Designing a minibinder against a DUF5082 protein

The target is a DUF5082 domain-containing protein from Lactobacillales, possibly just one domain of it. Its site is a long, mostly helical surface where aromatic and aliphatic side chains lie among lysines and other polar residues.

Target sequence: MSKDDAAEKKRQEKNAQNRRESTRWQQIGNERKANYDKNQKKLERLKEAKSKLEKSMKNFAQFESQVKQYPTKLSTGQFKGTLRDKFDEKANKMGTALHTEENSYQRNMAKLDAEIAKKELEQGDLLGAVESAFNTAKNFLASIF

The binder has 63 residues and three helices. Starting sequence: DKEKKLKKIIIEIFEEIKEILKEYLKDPNNDSESKKLAVQFIKLLYKIKKEFGSGDRFKKFIK

The predicted pose of the binder on its target:
């Protein structure tokens, strides 16, 4: 084998190795991107759930206000006596129960916000890891001569 | 368990208020304007029953 043939074989071997490493890091990047996309879908679903919970909390606050106002609204006419006293008691109890439900939704909102914040941090780390893998693959390709 | 207990309490109060307002509505001496308000309150109670428990569906996302 001539010296020129040996030098060309060494160059082809280095190029083949750099192509294999580029392909390997491309596959790593693709896997990391798939994980990023999966977490992105979960994050979007969490944010949608938060929006629906906010709307439900607003509705229950409005229901509580309306339930508490009905004893005053029904003070016209002849709605009085023992039946009225029972109505006032039960309407007030309903208002209290609605308030308790709102507090439960506030606790669920805090848990949902924490999970969203956790997923957003994970997405930042994954994005960096995806970019690192694809840049590494690109650098191996740029080493081919 | 606390959510099941609260739901049971709300349903019990819902039925009690509905029974009271049905008795009020039967009396022909009660004025028609107050009877309209009683019907509106019953409709509100049904809206509350429909909306009740919406928050439970978030537990599967938190775990």
């Amino acid at each position: 084998m001539s010296k020129d043939d040996a030098a060309e074989k060494k160059r082809q071997e280095k190029n083949a190795q750099n192509r294999r490493e580029s392909t390997r890091w491309q596959q790593i990047g693709n896997e990391r991107k798939a994980n990023y996309d999966k977490n992105q879908k979960k994050l979007e679903r969490l944010k949608e759930a938060k929006s629906k919970l906010e709307k439900s909390m607003k509705n229950f606050a409005q229901f509580e206000s309306q339930v508490k106002q009905y004893p005053t609204k029904l003070s016209t006419g002849q709605f009085k006596g023992t039946l009225r006293d029972k109505f006032d008691e039960k309407a007030n109890k309903m208002g209290t129960a609605l308030h308790t439900e709102e507090n439960s939704y506030q606790r669920n909102m805090a848990k949902l916000d924490a999970e969203i914040a956790k997923k957003e941090l994970e997405q930042g780390d994954l994005l960096g890891a995806v970019e690192s893998a694809f840049n590494t693959a690109k650098n191996f390709l740029a080493s081919i001569f | 368990d606390k959510e099941k207990k609260l739901k049971k309490i709300i349903i019990e109060i819902f039925e009690e208020i509905k029974e009271i307002l049905k008795e009020y509505l039967k009396d022909p001496n009660n004025d028609s304007e107050s009877k309209k308000l009683a019907v509106q309150f019953i409709k509100l109670l049904y809206k509350i029953k429909k909306e009740f428990g919406s928050g439970d569906r978030f537990k599967k996302f938190i775990k």

Every structure and outcome here is computed, and none has been tested in the lab. Each step changes the template, meaning the best design so far, and is compared with it.

What does I13W do in the binder's first helix?

Result: It is predicted to diminish binding, so the template stays. Tryptophan meets the same target residues as isoleucine, Lys90, Lys93 and Met94, but the binder's Glu16 and Glu23 lose packing against the target. The bulky ring may nudge the helix out of place.

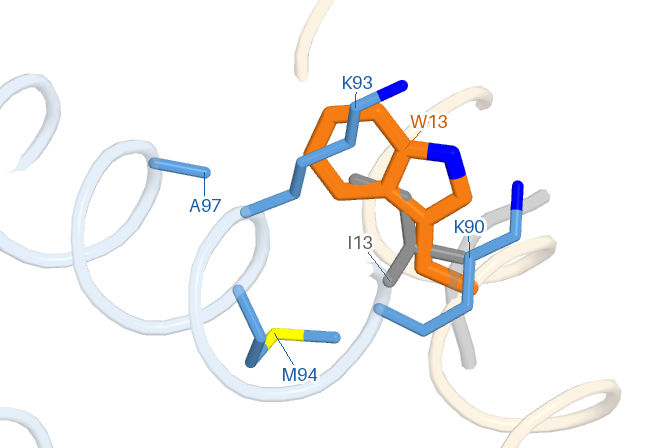
I13W beside target Lys90, Lys93 and Met94, with the old side chain gray, the new one orange and target residues blue. Each close-up shows one of several predicted models, with close polar atoms joined by dashes; a bond that most other predictions lack is treated as absent in the text.

How does I10M+S34D fare, with changes in the first and second helices?

Result: The pair is predicted to boost binding and joins the template. Methionine keeps isoleucine's contacts with target Met94 and Ala97 and also reaches Leu98. Where serine only grazed target Leu74, aspartate rests against Leu74 and Ser75, hydrogen bonding to the latter's side chain and backbone. Either change could be responsible.

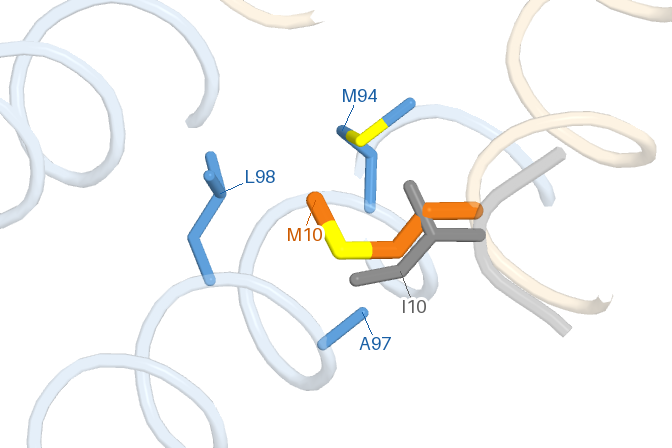
I10M with target Met94, Ala97 and Leu98.

What happens with two aromatic replacements, I20Y+L37F?

Result: This combination is predicted to be harmful and is dropped. Tyrosine keeps target Leu83, Lys86 and Phe87 but loses Phe79, while phenylalanine keeps only Lys73, giving up Tyr70 and Leu74. The binder's loop also loses its hydrogen bonds to target Gln78. One or both rings may fit poorly.

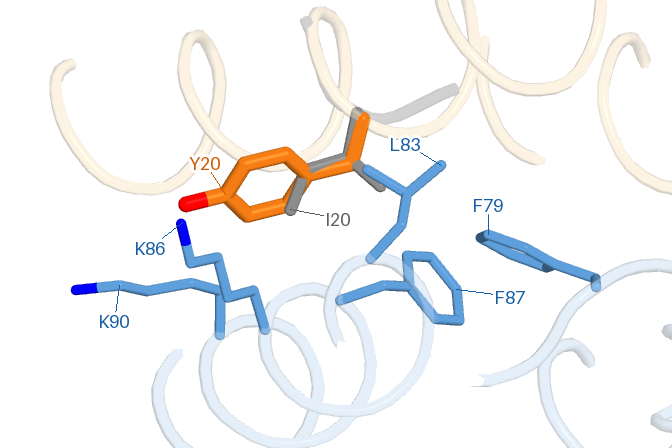
I20Y with target Phe79, Leu83, Lys86 and Phe87.

How does the first helix respond to I17E?

Result: Binding is predicted to diminish, and Ile17 stays. Glutamate retains contact with target Phe87 and Lys90 and adds a hydrogen bond to the Ala91 backbone. That probably fails to repay the cost of stripping water from a charge beside an aromatic ring.

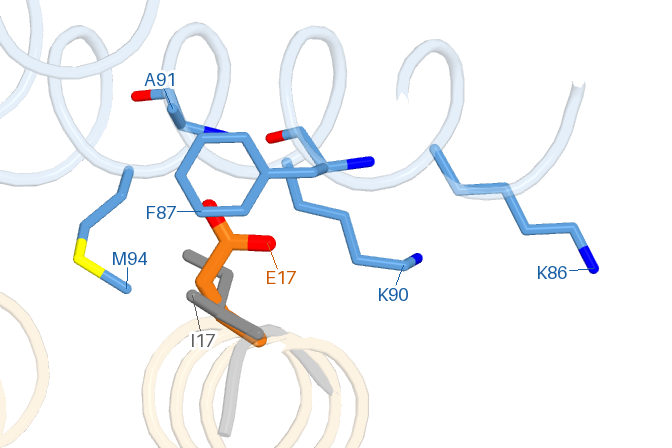
I17E among target Phe87, Lys90 and Ala91.

What about F58I in the third helix?

Result: F58I is predicted to be helpful and is carried forward. Phenylalanine touched only target Leu53, whereas isoleucine also meets Ala49 and Asn108. The backbone of binder Gly53 gains hydrogen bonds to target Glu101 and Tyr105, although binder Met10 loses some packing. The compact, branched side chain seems to let this end settle more closely.

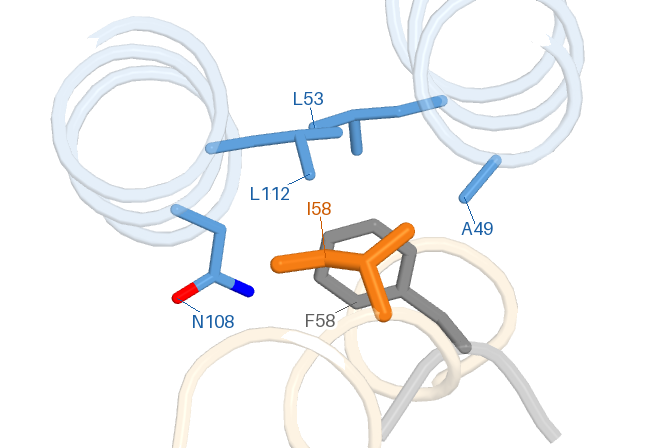
F58I with target Ala49, Leu53 and Asn108.

Where does I17L+G55V leave the design?

Result: The pair is predicted to be harmless, with no real gain, and is set aside. Leucine extends isoleucine's contacts to target Ala91 and Met94, staying hydrophobic where glutamate did not. Valine leans on target Tyr105, but glycine's backbone hydrogen bonds to Tyr105 and Asn108 disappear. The effects may cancel, or both may be small.

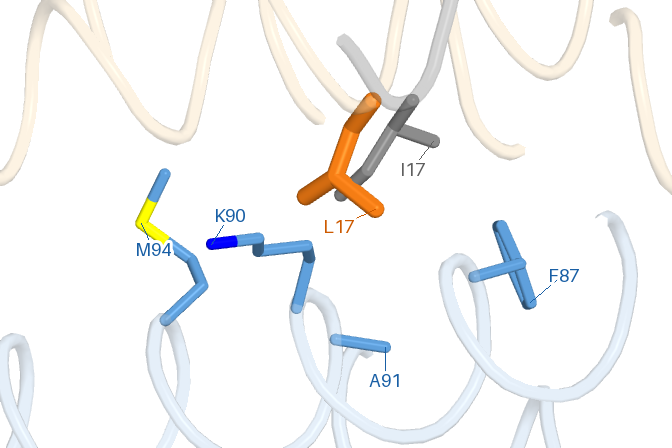
I17L with target Phe87, Lys90, Ala91 and Met94.

What does L45F do in the second helix?

Result: It is predicted to diminish binding sharply and is discarded. Phenylalanine keeps leucine's contact with target Met94 and adds Phe63. However, binder Phe41 loses target Phe87, and binder Leu44 loses target Val67. A rigid ring here may displace its neighbors from the hydrophobic surface.

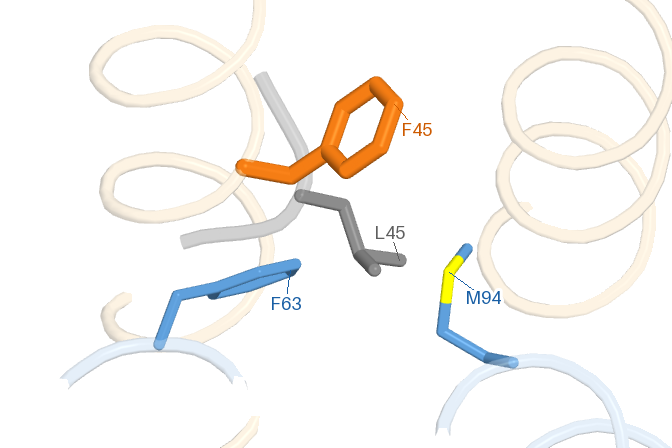
L45F with target Phe63 and Met94.

How does I13L compare with the template?

Result: The change is predicted to be neutral, so Ile13 remains. Leucine lies against the same target residues, Lys90, Lys93 and Met94. Taken with the tryptophan outcome, this suggests that a medium aliphatic side chain suits the methionine and the nonpolar stems of the lysines.

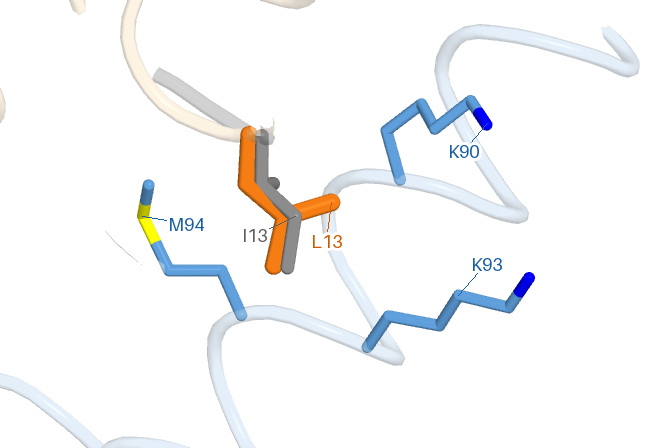
I13L with target Lys90, Lys93 and Met94.

What follows from F41A in the second helix?

Result: F41A is predicted to be harmful, and the template keeps Phe41. Its ring spans target Val67, Tyr70, Phe87 and Ala91, while alanine reaches only Tyr70. The methyl group probably leaves a hollow in the middle of the hydrophobic interface.

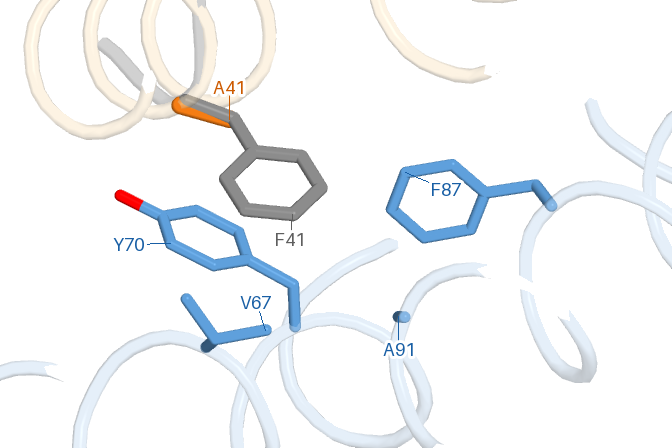
F41A with target Val67, Tyr70, Phe87 and Ala91.

What is the effect of F61Y, near the binder's C-terminus?

Result: It is predicted to leave binding about the same and is not kept. Phenylalanine touches target Leu46 and Ala49, and tyrosine only Ala49. This edge position apparently tolerates a hydroxyl without benefiting from it.

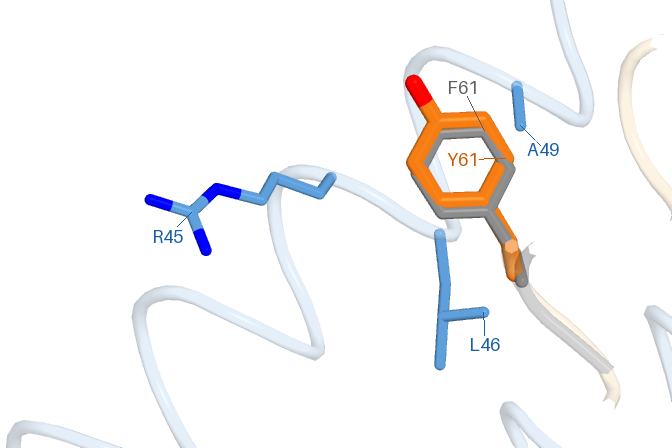
F61Y near target Arg45, Leu46 and Ala49.

How does the second helix take L44V?

Result: The shorter side chain is predicted to be harmless, though not better, so Leu44 stays. Leucine covers target Phe63, Gln66 and Val67, while valine keeps only Gln66. The contacts do not explain why this loss costs so little.

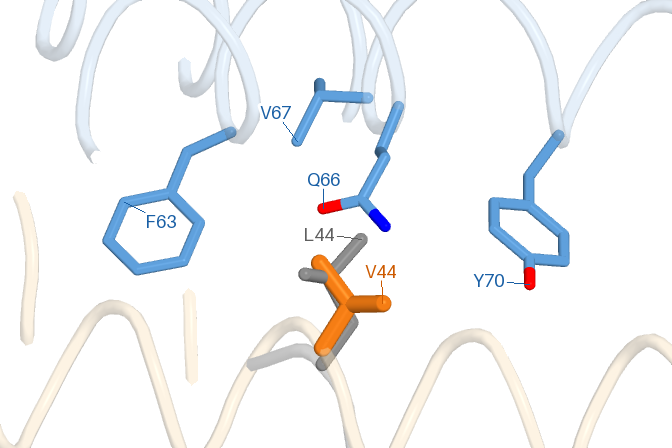
L44V with target Phe63, Gln66 and Val67.

And what of the combination Q40E+L44V?

Result: Predicted binding is essentially unchanged, as is the template. Valine again touches only target Gln66. Glutamate lies against target Tyr70 and hydrogen bonds to it, where glutamine hardly made contact. Since L44V alone is neutral too, the new bond seems to add little, perhaps because water competes for it.

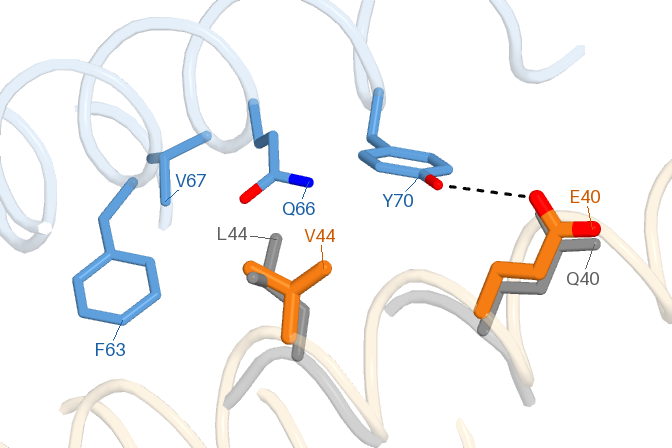
Q40E+L44V with target Phe63, Gln66, Val67 and Tyr70.

What does L45M+S54K bring to the second and third helices?

Result: The pair is predicted to be harmless but no improvement, and is left out. Methionine meets target Met94 as leucine does, and its flexibility may avoid the crowding suspected with phenylalanine. Lysine loses serine's hydrogen bond to target Ser56 but preserves the backbone bond to Tyr105.

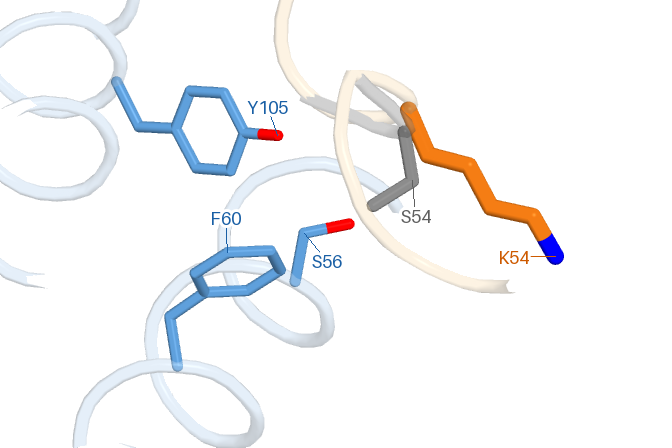
S54K near target Ser56, Phe60 and Tyr105.

What happens to the design with E51K+K59R?

Result: These changes are predicted to make little difference and are not adopted. Lysine rests on target Phe60 and Phe63 just as glutamate did, suggesting that the carbon stem matters more than the charge. At binder position 59, lysine only brushed target Asn108, and arginine finds no lasting partner.

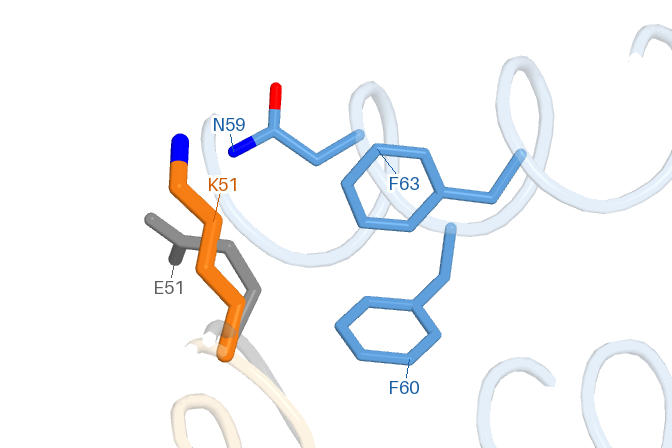
E51K with target Asn59, Phe60 and Phe63.

How about N29K, in the loop after the first helix?

Result: N29K is predicted to be neutral, and the template stands. Both residues hydrogen bond to target Gln78 through their backbone, which probably explains why the side chain matters little.

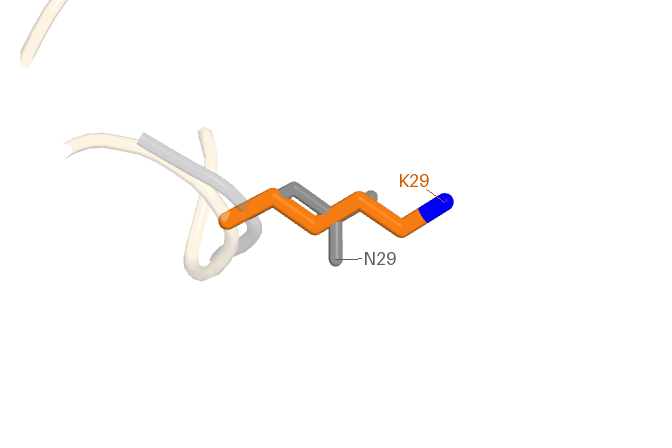
N29K, with no target residue near enough to be drawn.

What does N30T+L37W do to that loop and the following helix?

Result: The pair is predicted to be harmless, without any gain, and is not retained. Threonine, like asparagine, only skims target Gln78. Tryptophan keeps leucine's contacts with target Tyr70 and Lys73 but loses Leu74. A large ring can apparently fit here, which casts suspicion on I20Y in the earlier aromatic pair without isolating it.

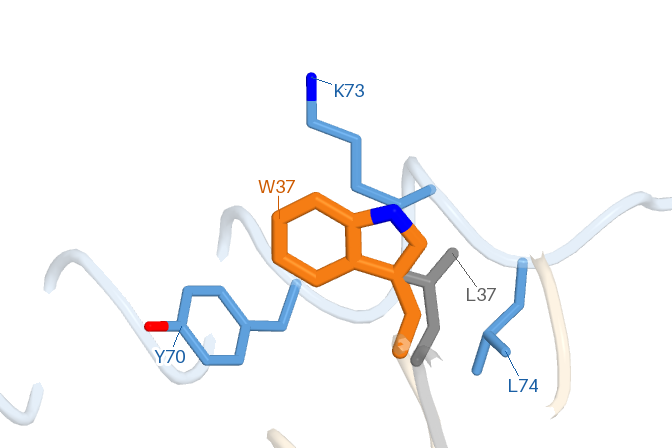
L37W with target Tyr70, Lys73 and Leu74.

The best design overall is I10M+S34D+F58I, with a confidently modelled interface and far better predicted binding than the start.

Final sequence: DKEKKLKKIMIEIFEEIKEILKEYLKDPNNDSEDKKLAVQFIKLLYKIKKEFGSGDRIKKFIK

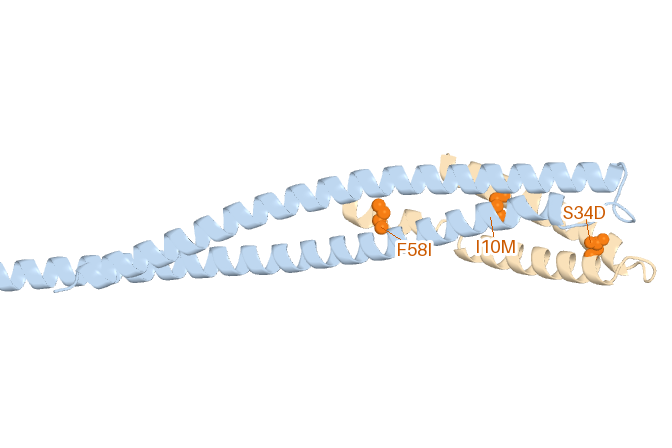
The final complex, with the target pale blue, the binder pale orange and side chains that differ from the start as orange spheres.

For this target, the predictions favor a closely fitted hydrophobic face. Binder Phe41 anchors it, bridging target Val67, Tyr70, Phe87 and Ala91. Binder positions 13 and 17 suit isoleucine or leucine along the target's Phe87 to Met94 stretch, with Ile20 the safer choice beside them. Binder position 45 suits leucine or methionine, and position 58 prefers isoleucine to phenylalanine.

Binder Met10 and Asp34 are favored as a pair, though Asp34's side-chain hydrogen bond to target Ser75 vanishes in several neutral steps and seems dispensable. Backbone hydrogen bonds to target Gln78 and Tyr105 line the edges, and binder positions 29, 44, 51 and 61 tolerate the replacements tried.

In the binder, the predictions argue against tryptophan at 13, glutamate at 17, alanine at 41, the I20Y+L37F pairing and, above all, phenylalanine at 45. An extra contact is only worth having if the rest of the interface stays seated.